# Fitting a nanobody to the helical surface of TnpV

The surface in question belongs to TnpV, a bacterial protein, and is built mostly from helices, with a little adjoining loop. It offers a mix of aromatic, aliphatic and charged side chains. The binder is a nanobody (VHH), which presents three variable loops, CDR1 to CDR3, on a conserved framework.

Target sequence: MNRYGRQAETMWKQACPGRYAALEDPEAFFTGLGKLAMEMVLDLEVKIAGPDVPGEAYLEKVGRLNAARNQAEEVARAEILAPPETEEPDEEDEDPGDPGSNLLAWINRHEHQSSQEDELD

Starting nanobody: QVQLVESGGGLVQAGGSLRLSCAASGYTFDIRSTGWYRQAPGKERELVAGIGSRTGITYYADSVKGRFTISRDNAKNTVYLQMNSLKPEDTAVYYCAAFDPSDDPGFYWGQGTQVTVSS

Computed backbone of the complex, before any changes:
């Protein structure tokens, strides 16, 4: 289990101990989350960091690369690692998705962000 | 419970293309990431490509970047993997997977589809 998997397990134990206790195989579950998060972070950090900056000092490059990883990790934390809510709602039926999580809203945000992101490859 | 069915595998020459499909049925609440994994004989199953259900951000293993494209058709509840410029090293069983942290937490897997790339 990598550090993302261990981090997720800690967050799940603290935020939703009931759902954590219900896992049939916690080791396999968090190992899987950790692998998924690592692949997302590795891909996104390259996209966020962008190409080498002409004239950039060594320490400035290190700082830019670290910032890119931190941003990628924030996305992976939100998308993959985050546990469910700490307490169950009163079992009310909610809309099929969280506010702002429907596909259309995501497409609009993603399309706008993509056209703003010129070229991260 | 989510049921995943892959299709589109087969035999193709190096440099060729294939399109895999993963049809999902039996929705659950909080299906987060969906994606494609592959397993070559004697190797561990590895992530190939994924798409986040909340953000829709796509991500790829280094070995397939620029050659493979993941996409999703919500109207058909289907995820696709377009595989271009195929190499013999891409030969594997390809699995569709979805992560669901809800009532029965775990990864949901399809049965797999064989992709064979001849040199």
């Amino acid at each position: 289990m990598n550090r993302y998997g261990r981090q997720a397990e800690t967050m799940w134990k603290q935020a939703c101990p009931g759902r954590y206790a219900a896992l049939e195989d916690p080791e396999a579950f968090f190992t899987g989350l950790g692998k998924l998060a690592m692949e997302m972070v590795l891909d996104l950090e390259v996209k966020i960091a962008g190409p080498d900056v002409p004239g950039e000092a060594y320490l400035e490059k290190v700082g830019r690369l670290n910032a890119a990883r931190n941003q990628a990790e924030e996305v992976a934390r939100a998308e993959i690692l985050a546990p469910p809510e700490t307490e169950e709602p009163d079992e009310e039926d909610e809309d099929p998705g969280d506010p702002g999580s429907n596909l259309l809203a995501w497409i609009n945000r993603h399309e706008h962000q993509s056209s703003q992101e010129d070229e991260l490859d | 419970q989510v049921q995943l069915v892959e299709s589109g595998g087969g035999l193709v020459q190096a440099g060729g293309s294939l399109r895999l499909s993963c049809a999902a049925s039996g929705y659950t609440f909080d299906i987060r990431s969906t994606g494609w994994y592959r397993q070559a004989p004697g190797k561990e199953r590895e992530l190939v490509a994924g798409i986040g259900s909340r953000t829709g951000i796509t991500y790829y293993a280094d070995s397939v970047k620029g050659r493979f494209t993941i996409s999703r058709d919500n109207a058909k509840n289907t995820v696709y993997l377009q595989m271009n410029s195929l190499k013999p090293e891409d030969t594997a069983v390809y699995y569709c997977a979805a992560f669901d942290p809800s009532d029965d937490p775990g990864f949901y897997w399809g049965q797999g589809t064989q992709v064979t790339v001849s040199s």

Numbering runs sequentially along each chain and follows no antibody scheme. All structures and outcomes here are computer predictions, with binding judged by how a model scores the interface, and none is measured.

Each step makes one substitution in the nanobody and compares it with the baseline, the best design so far. Only a substitution that beats the baseline is carried forward. The starting design has no reliable placement on the target.

## The CDR loops

The first step is Phe107Thr in CDR3, and the variant scores below the baseline. A large aromatic ring gives way to a small polar side chain, which removes nonpolar surface. Neither design docks with confidence, however, so no particular contact can be blamed.

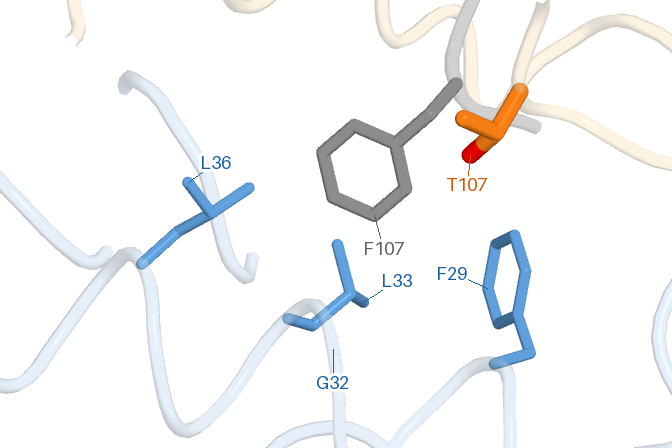
Phe107Thr, with the old side chain in gray, the new one in orange, and target residues Phe29, Gly32, Leu33 and Leu36 in blue. These views use one predicted model apiece and draw its polar contacts as dashes; the text counts only contacts that most of the models share.

Arg32Trp, in CDR1, gives a poorer predicted binder. It exchanges a flexible, positively charged side chain for a rigid, bulky one. The placement is uncertain both before and after, leaving the cause open.

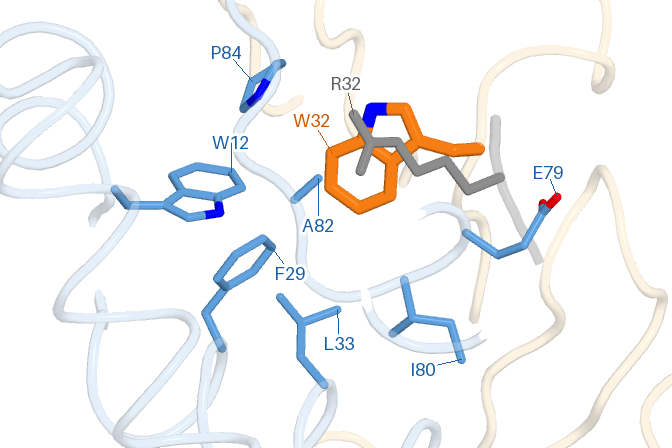
Arg32Trp, shown with target residues including Trp12, Ile80, Ala82 and Pro84.

With Thr55Arg in CDR2, predicted affinity decreases. Arginine adds length and charge where threonine is compact and neutral, but again there are no dependable contacts to explain the result.

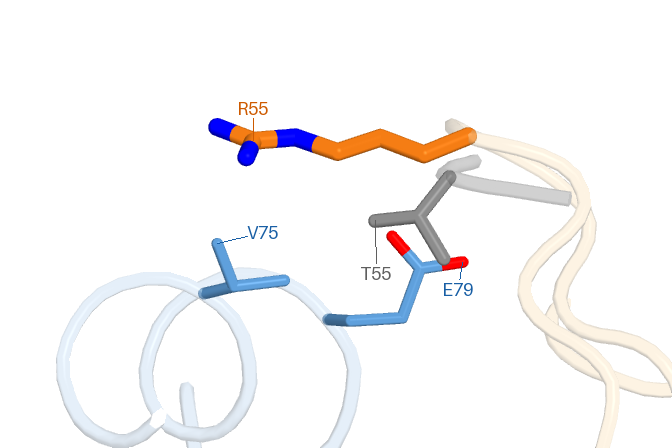
Thr55Arg, shown with target residues Val75 and Glu79.

Pro101Val, in CDR3, is superior by the score and becomes the baseline. The nanobody now has a credible pose, in which Val101 rests against the target's Trp12 and Pro84 and hydrogen bonds through its backbone to target Arg19. Proline restricts the backbone, so replacing it may let the loop take a more suitable shape, while valine still supplies a nonpolar side chain for the two target rings.

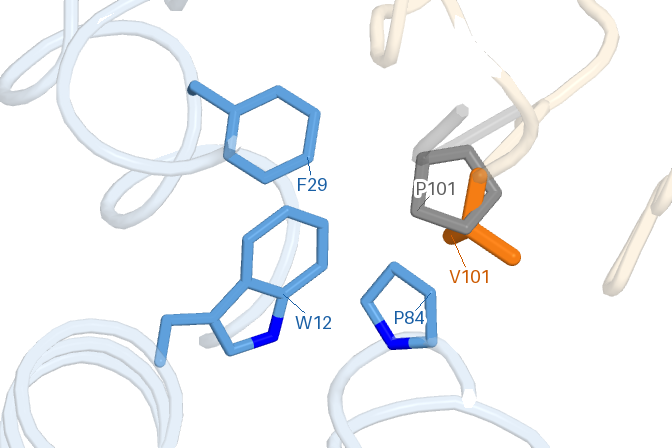
Pro101Val, shown with target residues Trp12, Phe29 and Pro84.

## CDR2 and CDR1 along the target's helices

Ile57Leu in CDR2 makes a poorer predicted binder. Ile57 lies against the target's Leu44, whereas the leucine variant cannot be placed reliably. The two side chains are equal in size and both hydrophobic, which suggests that shape matters here: isoleucine branches next to the backbone and leucine one carbon further out.

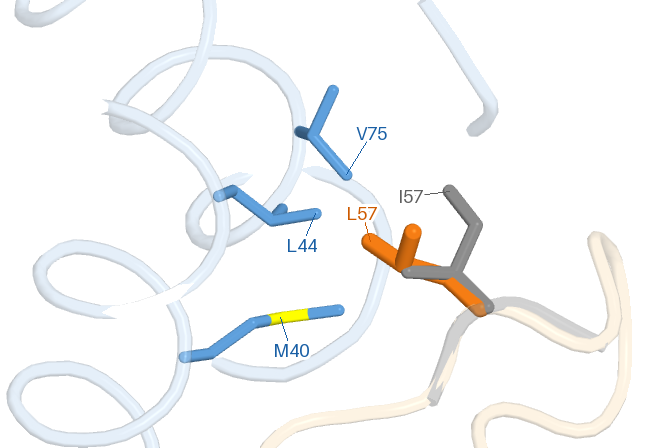
Ile57Leu, shown with target residues Met40, Leu44 and Val75.

Next comes Arg54Lys, also in CDR2, which scores about level with the baseline and is not kept. Arg54 hydrogen bonds to target Glu79 through its backbone. In a shifted pose, Lys54 only grazes target Glu79 and Glu119. The positive charge is preserved, and the arginine side chain has no bond to lose in this baseline, which may explain the indifference.

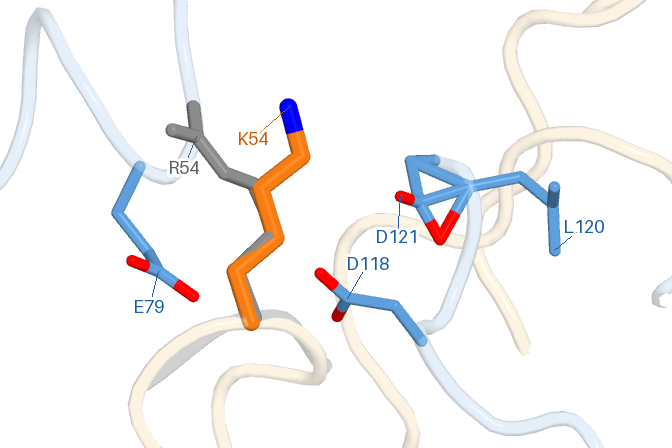
Arg54Lys, shown with target residues Glu79, Asp118, Leu120 and Asp121.

Predicted affinity decreases with Ser33Arg in CDR1. Ser33 makes only the lightest contact with target Ile80, yet with arginine there the pose becomes uncertain. A long, charged side chain may simply have no room beside that nonpolar residue.

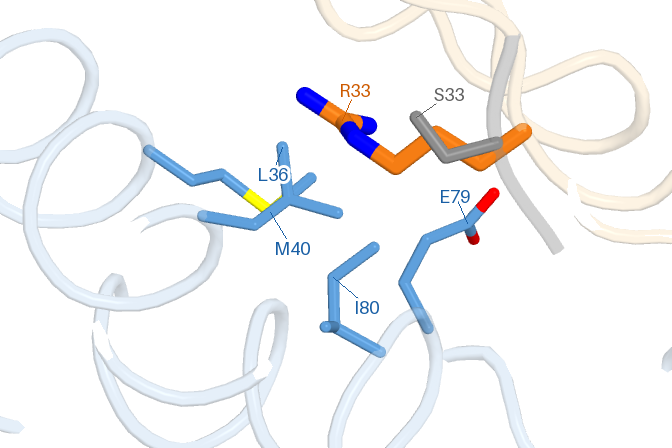
Ser33Arg, shown with target residues Leu36, Met40, Glu79 and Ile80.

Tyr59Ser, in CDR2, scores far below the baseline. The tyrosine lies across the target's Leu36, Met40 and Asp43, which are spaced along one face of a helix. Serine is much too short to cover that stretch, and the variant has no dependable pose. The ring is probably one of the main anchors of the interface.

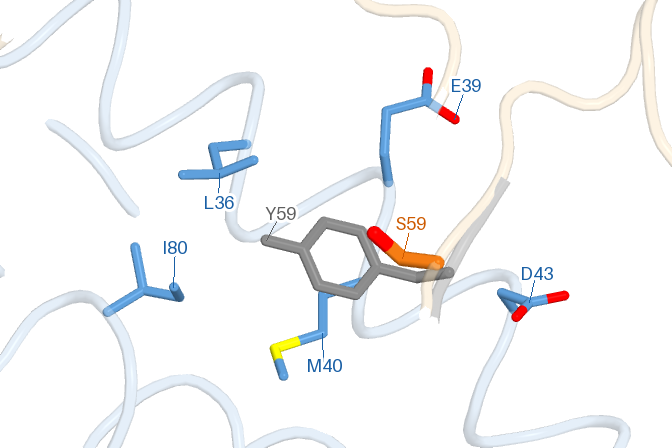
Tyr59Ser, shown with target residues including Leu36, Met40 and Asp43.

Back in CDR1, Ser33Asn is inferior by the score. Serine's faint contact with target Ile80 again gives way to an uncertain pose. Asparagine is neutral, so charge alone cannot account for both results at this position. Both replacements are larger than serine and polar, so limited space near a nonpolar surface is the simpler inference.

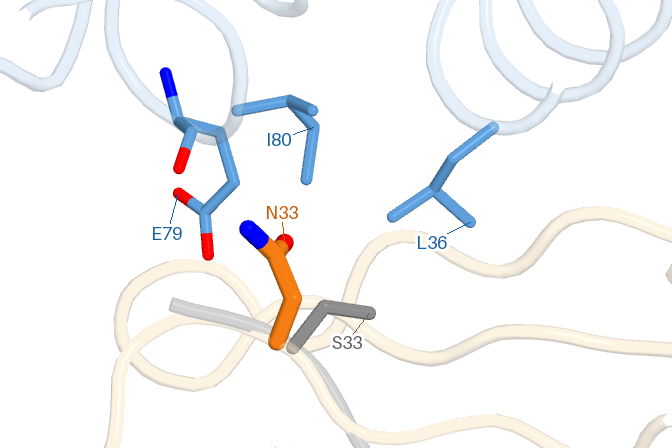
Ser33Asn, shown with target residues Leu36, Glu79 and Ile80.

## Around the target's Glu79 and Ile80

Phe99Tyr in CDR3 yields a better predicted binder and is carried forward. Phe99 sits against the target's Phe29 and Leu33. Tyrosine keeps both contacts, extends to target Ile80 and hydrogen bonds to that residue's backbone. Elsewhere, the nanobody's framework Leu47 loses contact with target Leu36. The added hydroxyl plausibly helps by finding a polar partner while the ring goes on covering the hydrophobic patch.

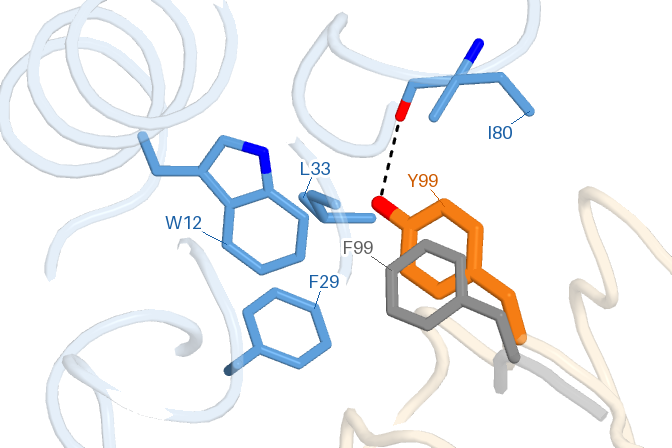
Phe99Tyr, shown with target residues Trp12, Phe29, Leu33 and Ile80.

Thr55Ser in CDR2 leaves predicted affinity essentially unchanged, so threonine stays. Thr55 both packs against and hydrogen bonds to target Glu79. Serine keeps a hydrogen bond and adds another through its backbone, but gives up the packing. As the pose shifts, the nanobody's Leu47 regains target Leu36, while its Val101 and Pro105 lose target Trp12 and Leu23, respectively. These changes seem to cancel. Given the earlier arginine result, a small hydroxyl side chain appears to suit this position.

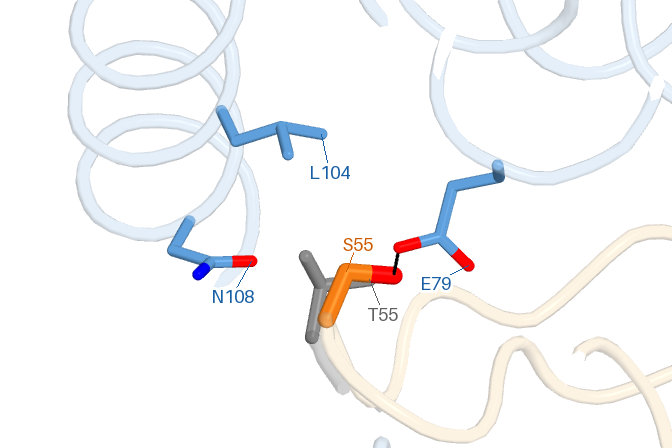
Thr55Ser, shown with target residues Glu79, Leu104 and Asn108.

With Gly52Leu in CDR2, predicted affinity increases sharply, and this variant becomes the baseline. Glycine has no side chain and scarcely reaches target Glu79, whereas leucine nestles against the target's Met40, Glu79 and Ile80. The pose adjusts and two hydrogen bonds disappear, from the nanobody's Arg32 to the backbone of target Pro83 and from its Thr55 to target Glu79. Filling a largely nonpolar gap between helices is apparently worth much more than those bonds.

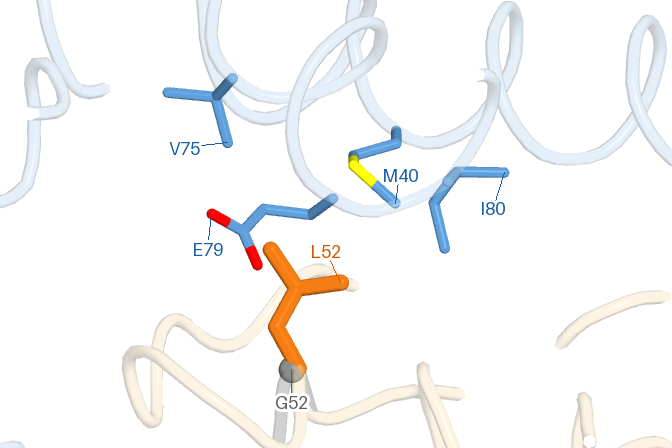
Gly52Leu, shown with target residues Met40, Val75, Glu79 and Ile80.

Leu52Arg, at the same position, is a far poorer predicted binder. Leucine's packing with target Met40, Glu79 and Ile80 is replaced by no trustworthy pose at all. Although Glu79 could in principle pair with arginine, the charged group would probably have to be buried next to methionine and isoleucine. Together with the glycine result, this suggests that the site rewards hydrophobic bulk specifically.

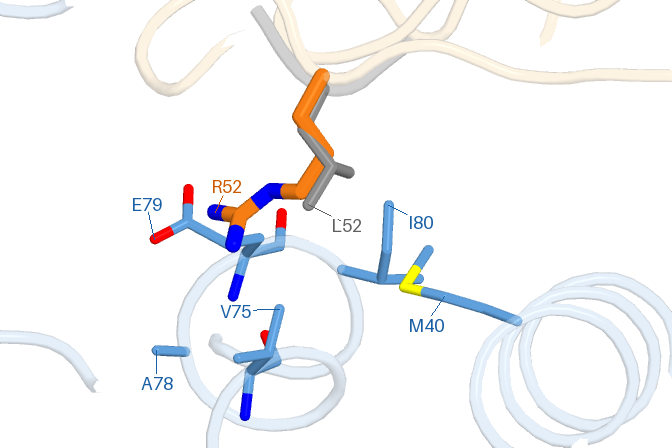
Leu52Arg, shown with target residues including Met40, Glu79 and Ile80.

## The polar contacts and the aromatic patch

Ser102Gly in CDR3 scores about the same as the baseline and is not adopted. The pose moves somewhat, but both residues hydrogen bond to target Arg19 through the backbone. Such a bond needs no side chain, which likely explains why serine is dispensable.

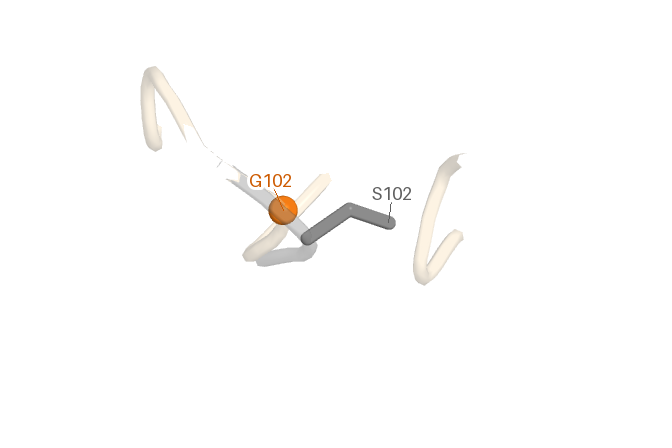
Ser102Gly, with no target residue close enough to be drawn.

Its neighbor Asp103Arg is neither a better nor a poorer predicted binder, and aspartate is retained. Asp103 only brushes target Arg19, while Arg103 forms a backbone hydrogen bond to it in a different pose. Reversing a charge near an arginine might be expected to hurt, but the aspartate forms no salt bridge to begin with. The changed pose makes any closer interpretation uncertain.

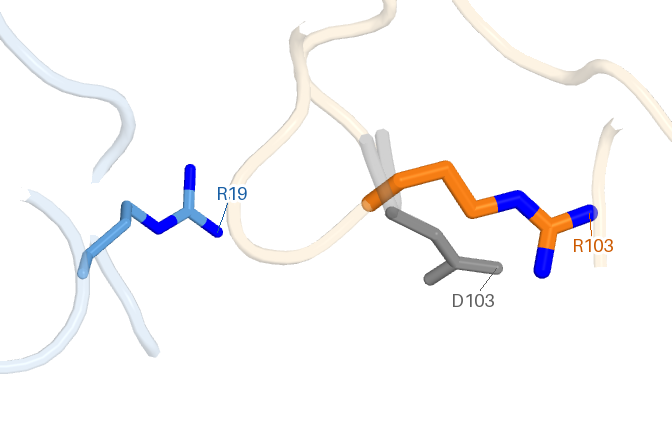
Asp103Arg, shown with target residue Arg19.

Thr58Ser in CDR2 brings no real change in predicted affinity, and the baseline stands. Thr58 hydrogen bonds to target Lys47 through both its backbone and its side chain. Serine, in a shifted pose, keeps only the backbone bond. The side-chain bond therefore seems to add little, as is common where water can take its place.

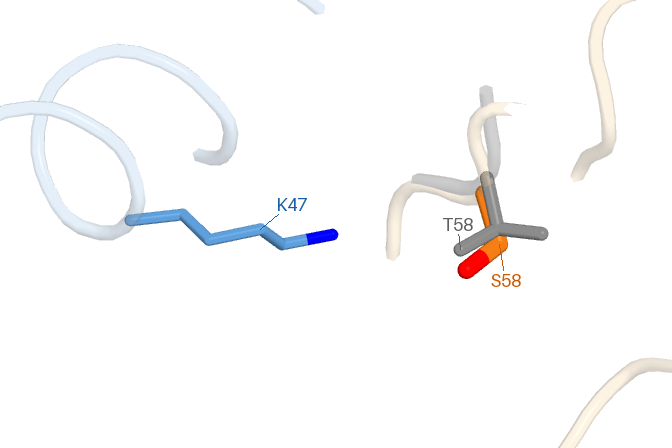
Thr58Ser, shown with target residue Lys47.

Arg54Tyr, in CDR2, scores below the baseline. In the current design, Arg54 lies along target Glu79 and forms a salt bridge with it. Tyrosine makes only glancing contact, and the pose shifts. Lysine was tolerated here in an earlier baseline and tyrosine is not in this one, which is consistent with a preference for positive charge beside the glutamate.

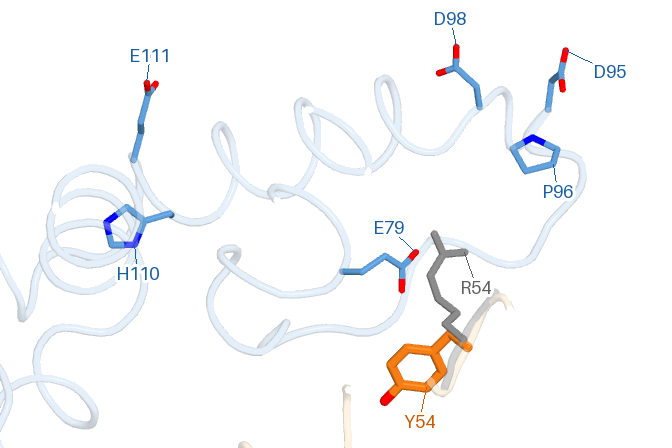
Arg54Tyr, shown with target residues including Glu79, Asp95 and Asp98.

Tyr99Trp in CDR3 is inferior by the score. Tyr99 fits against the target's Phe29, Leu33 and Ile80. Tryptophan keeps Phe29 but trades the other two for target Trp12 and Pro84, and the nanobody takes a different pose. The larger ring system probably does not fit the space that accepts phenylalanine or tyrosine.

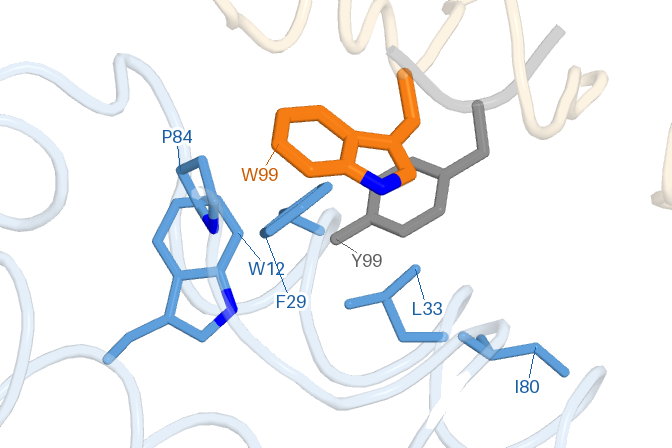
Tyr99Trp, shown with target residues Trp12, Phe29, Leu33, Ile80 and Pro84.

## The interface as a whole

The best design carries Pro101Val, Phe99Tyr and Gly52Leu. It is a far better predicted binder than the starting nanobody, and its interface is modelled with confidence.

Final nanobody: QVQLVESGGGLVQAGGSLRLSCAASGYTFDIRSTGWYRQAPGKERELVAGILSRTGITYYADSVKGRFTISRDNAKNTVYLQMNSLKPEDTAVYYCAAYDVSDDPGFYWGQGTQVTVSS

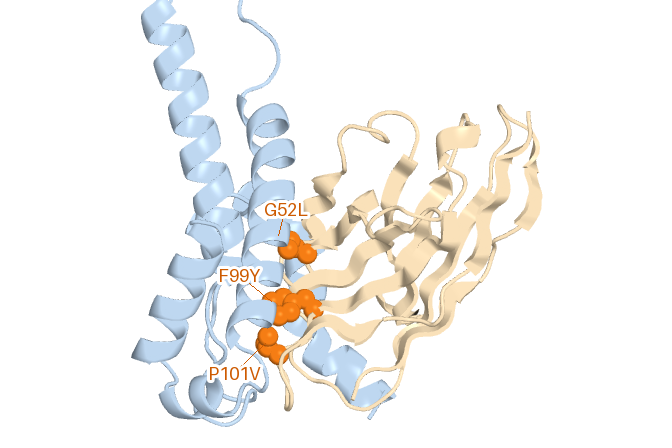
The final complex, with the target in pale blue, the nanobody in pale orange and the side chains that differ from the start as orange spheres.

The predictions favor a hydrophobic center built from CDR2 and CDR3. In CDR2, that means leucine at 52 against target Met40, Glu79 and Ile80, isoleucine at 57 against target Leu44, and tyrosine at 59 across target Leu36, Met40 and Asp43.

In CDR3, they favor tyrosine at 99 against target Phe29, Leu33 and Ile80, although its hydrogen bond to Ile80 does not persist in the final model. Valine is preferred to proline at 101, beside target Pro84 and Arg19. The nanobody's Phe107 covers target Gly32, Leu33 and Leu36, which may explain the earlier result with threonine. Its Pro105, never varied, rests on target Trp12, Leu23 and Phe29.

Around that center, the predictions favor a positive side chain at 54 for target Glu79, and arginine over tryptophan at 32, where it bonds to the backbone of target Ala82. The framework contributes too, though untested: the nanobody's Leu47 meets target Glu39, while its Tyr60 backbone and Lys65 side chain engage target Asp43. Nanobody positions 58, 102 and 103 tolerate the substitutions tried, and 55 accepts serine or threonine.

The changes to avoid, by these predictions, are arginine at 52 or 55, larger polar residues at 33, small side chains in place of the rings at 59 and 107, tyrosine at 54, tryptophan at 99, and even the seemingly mild switch to leucine at 57.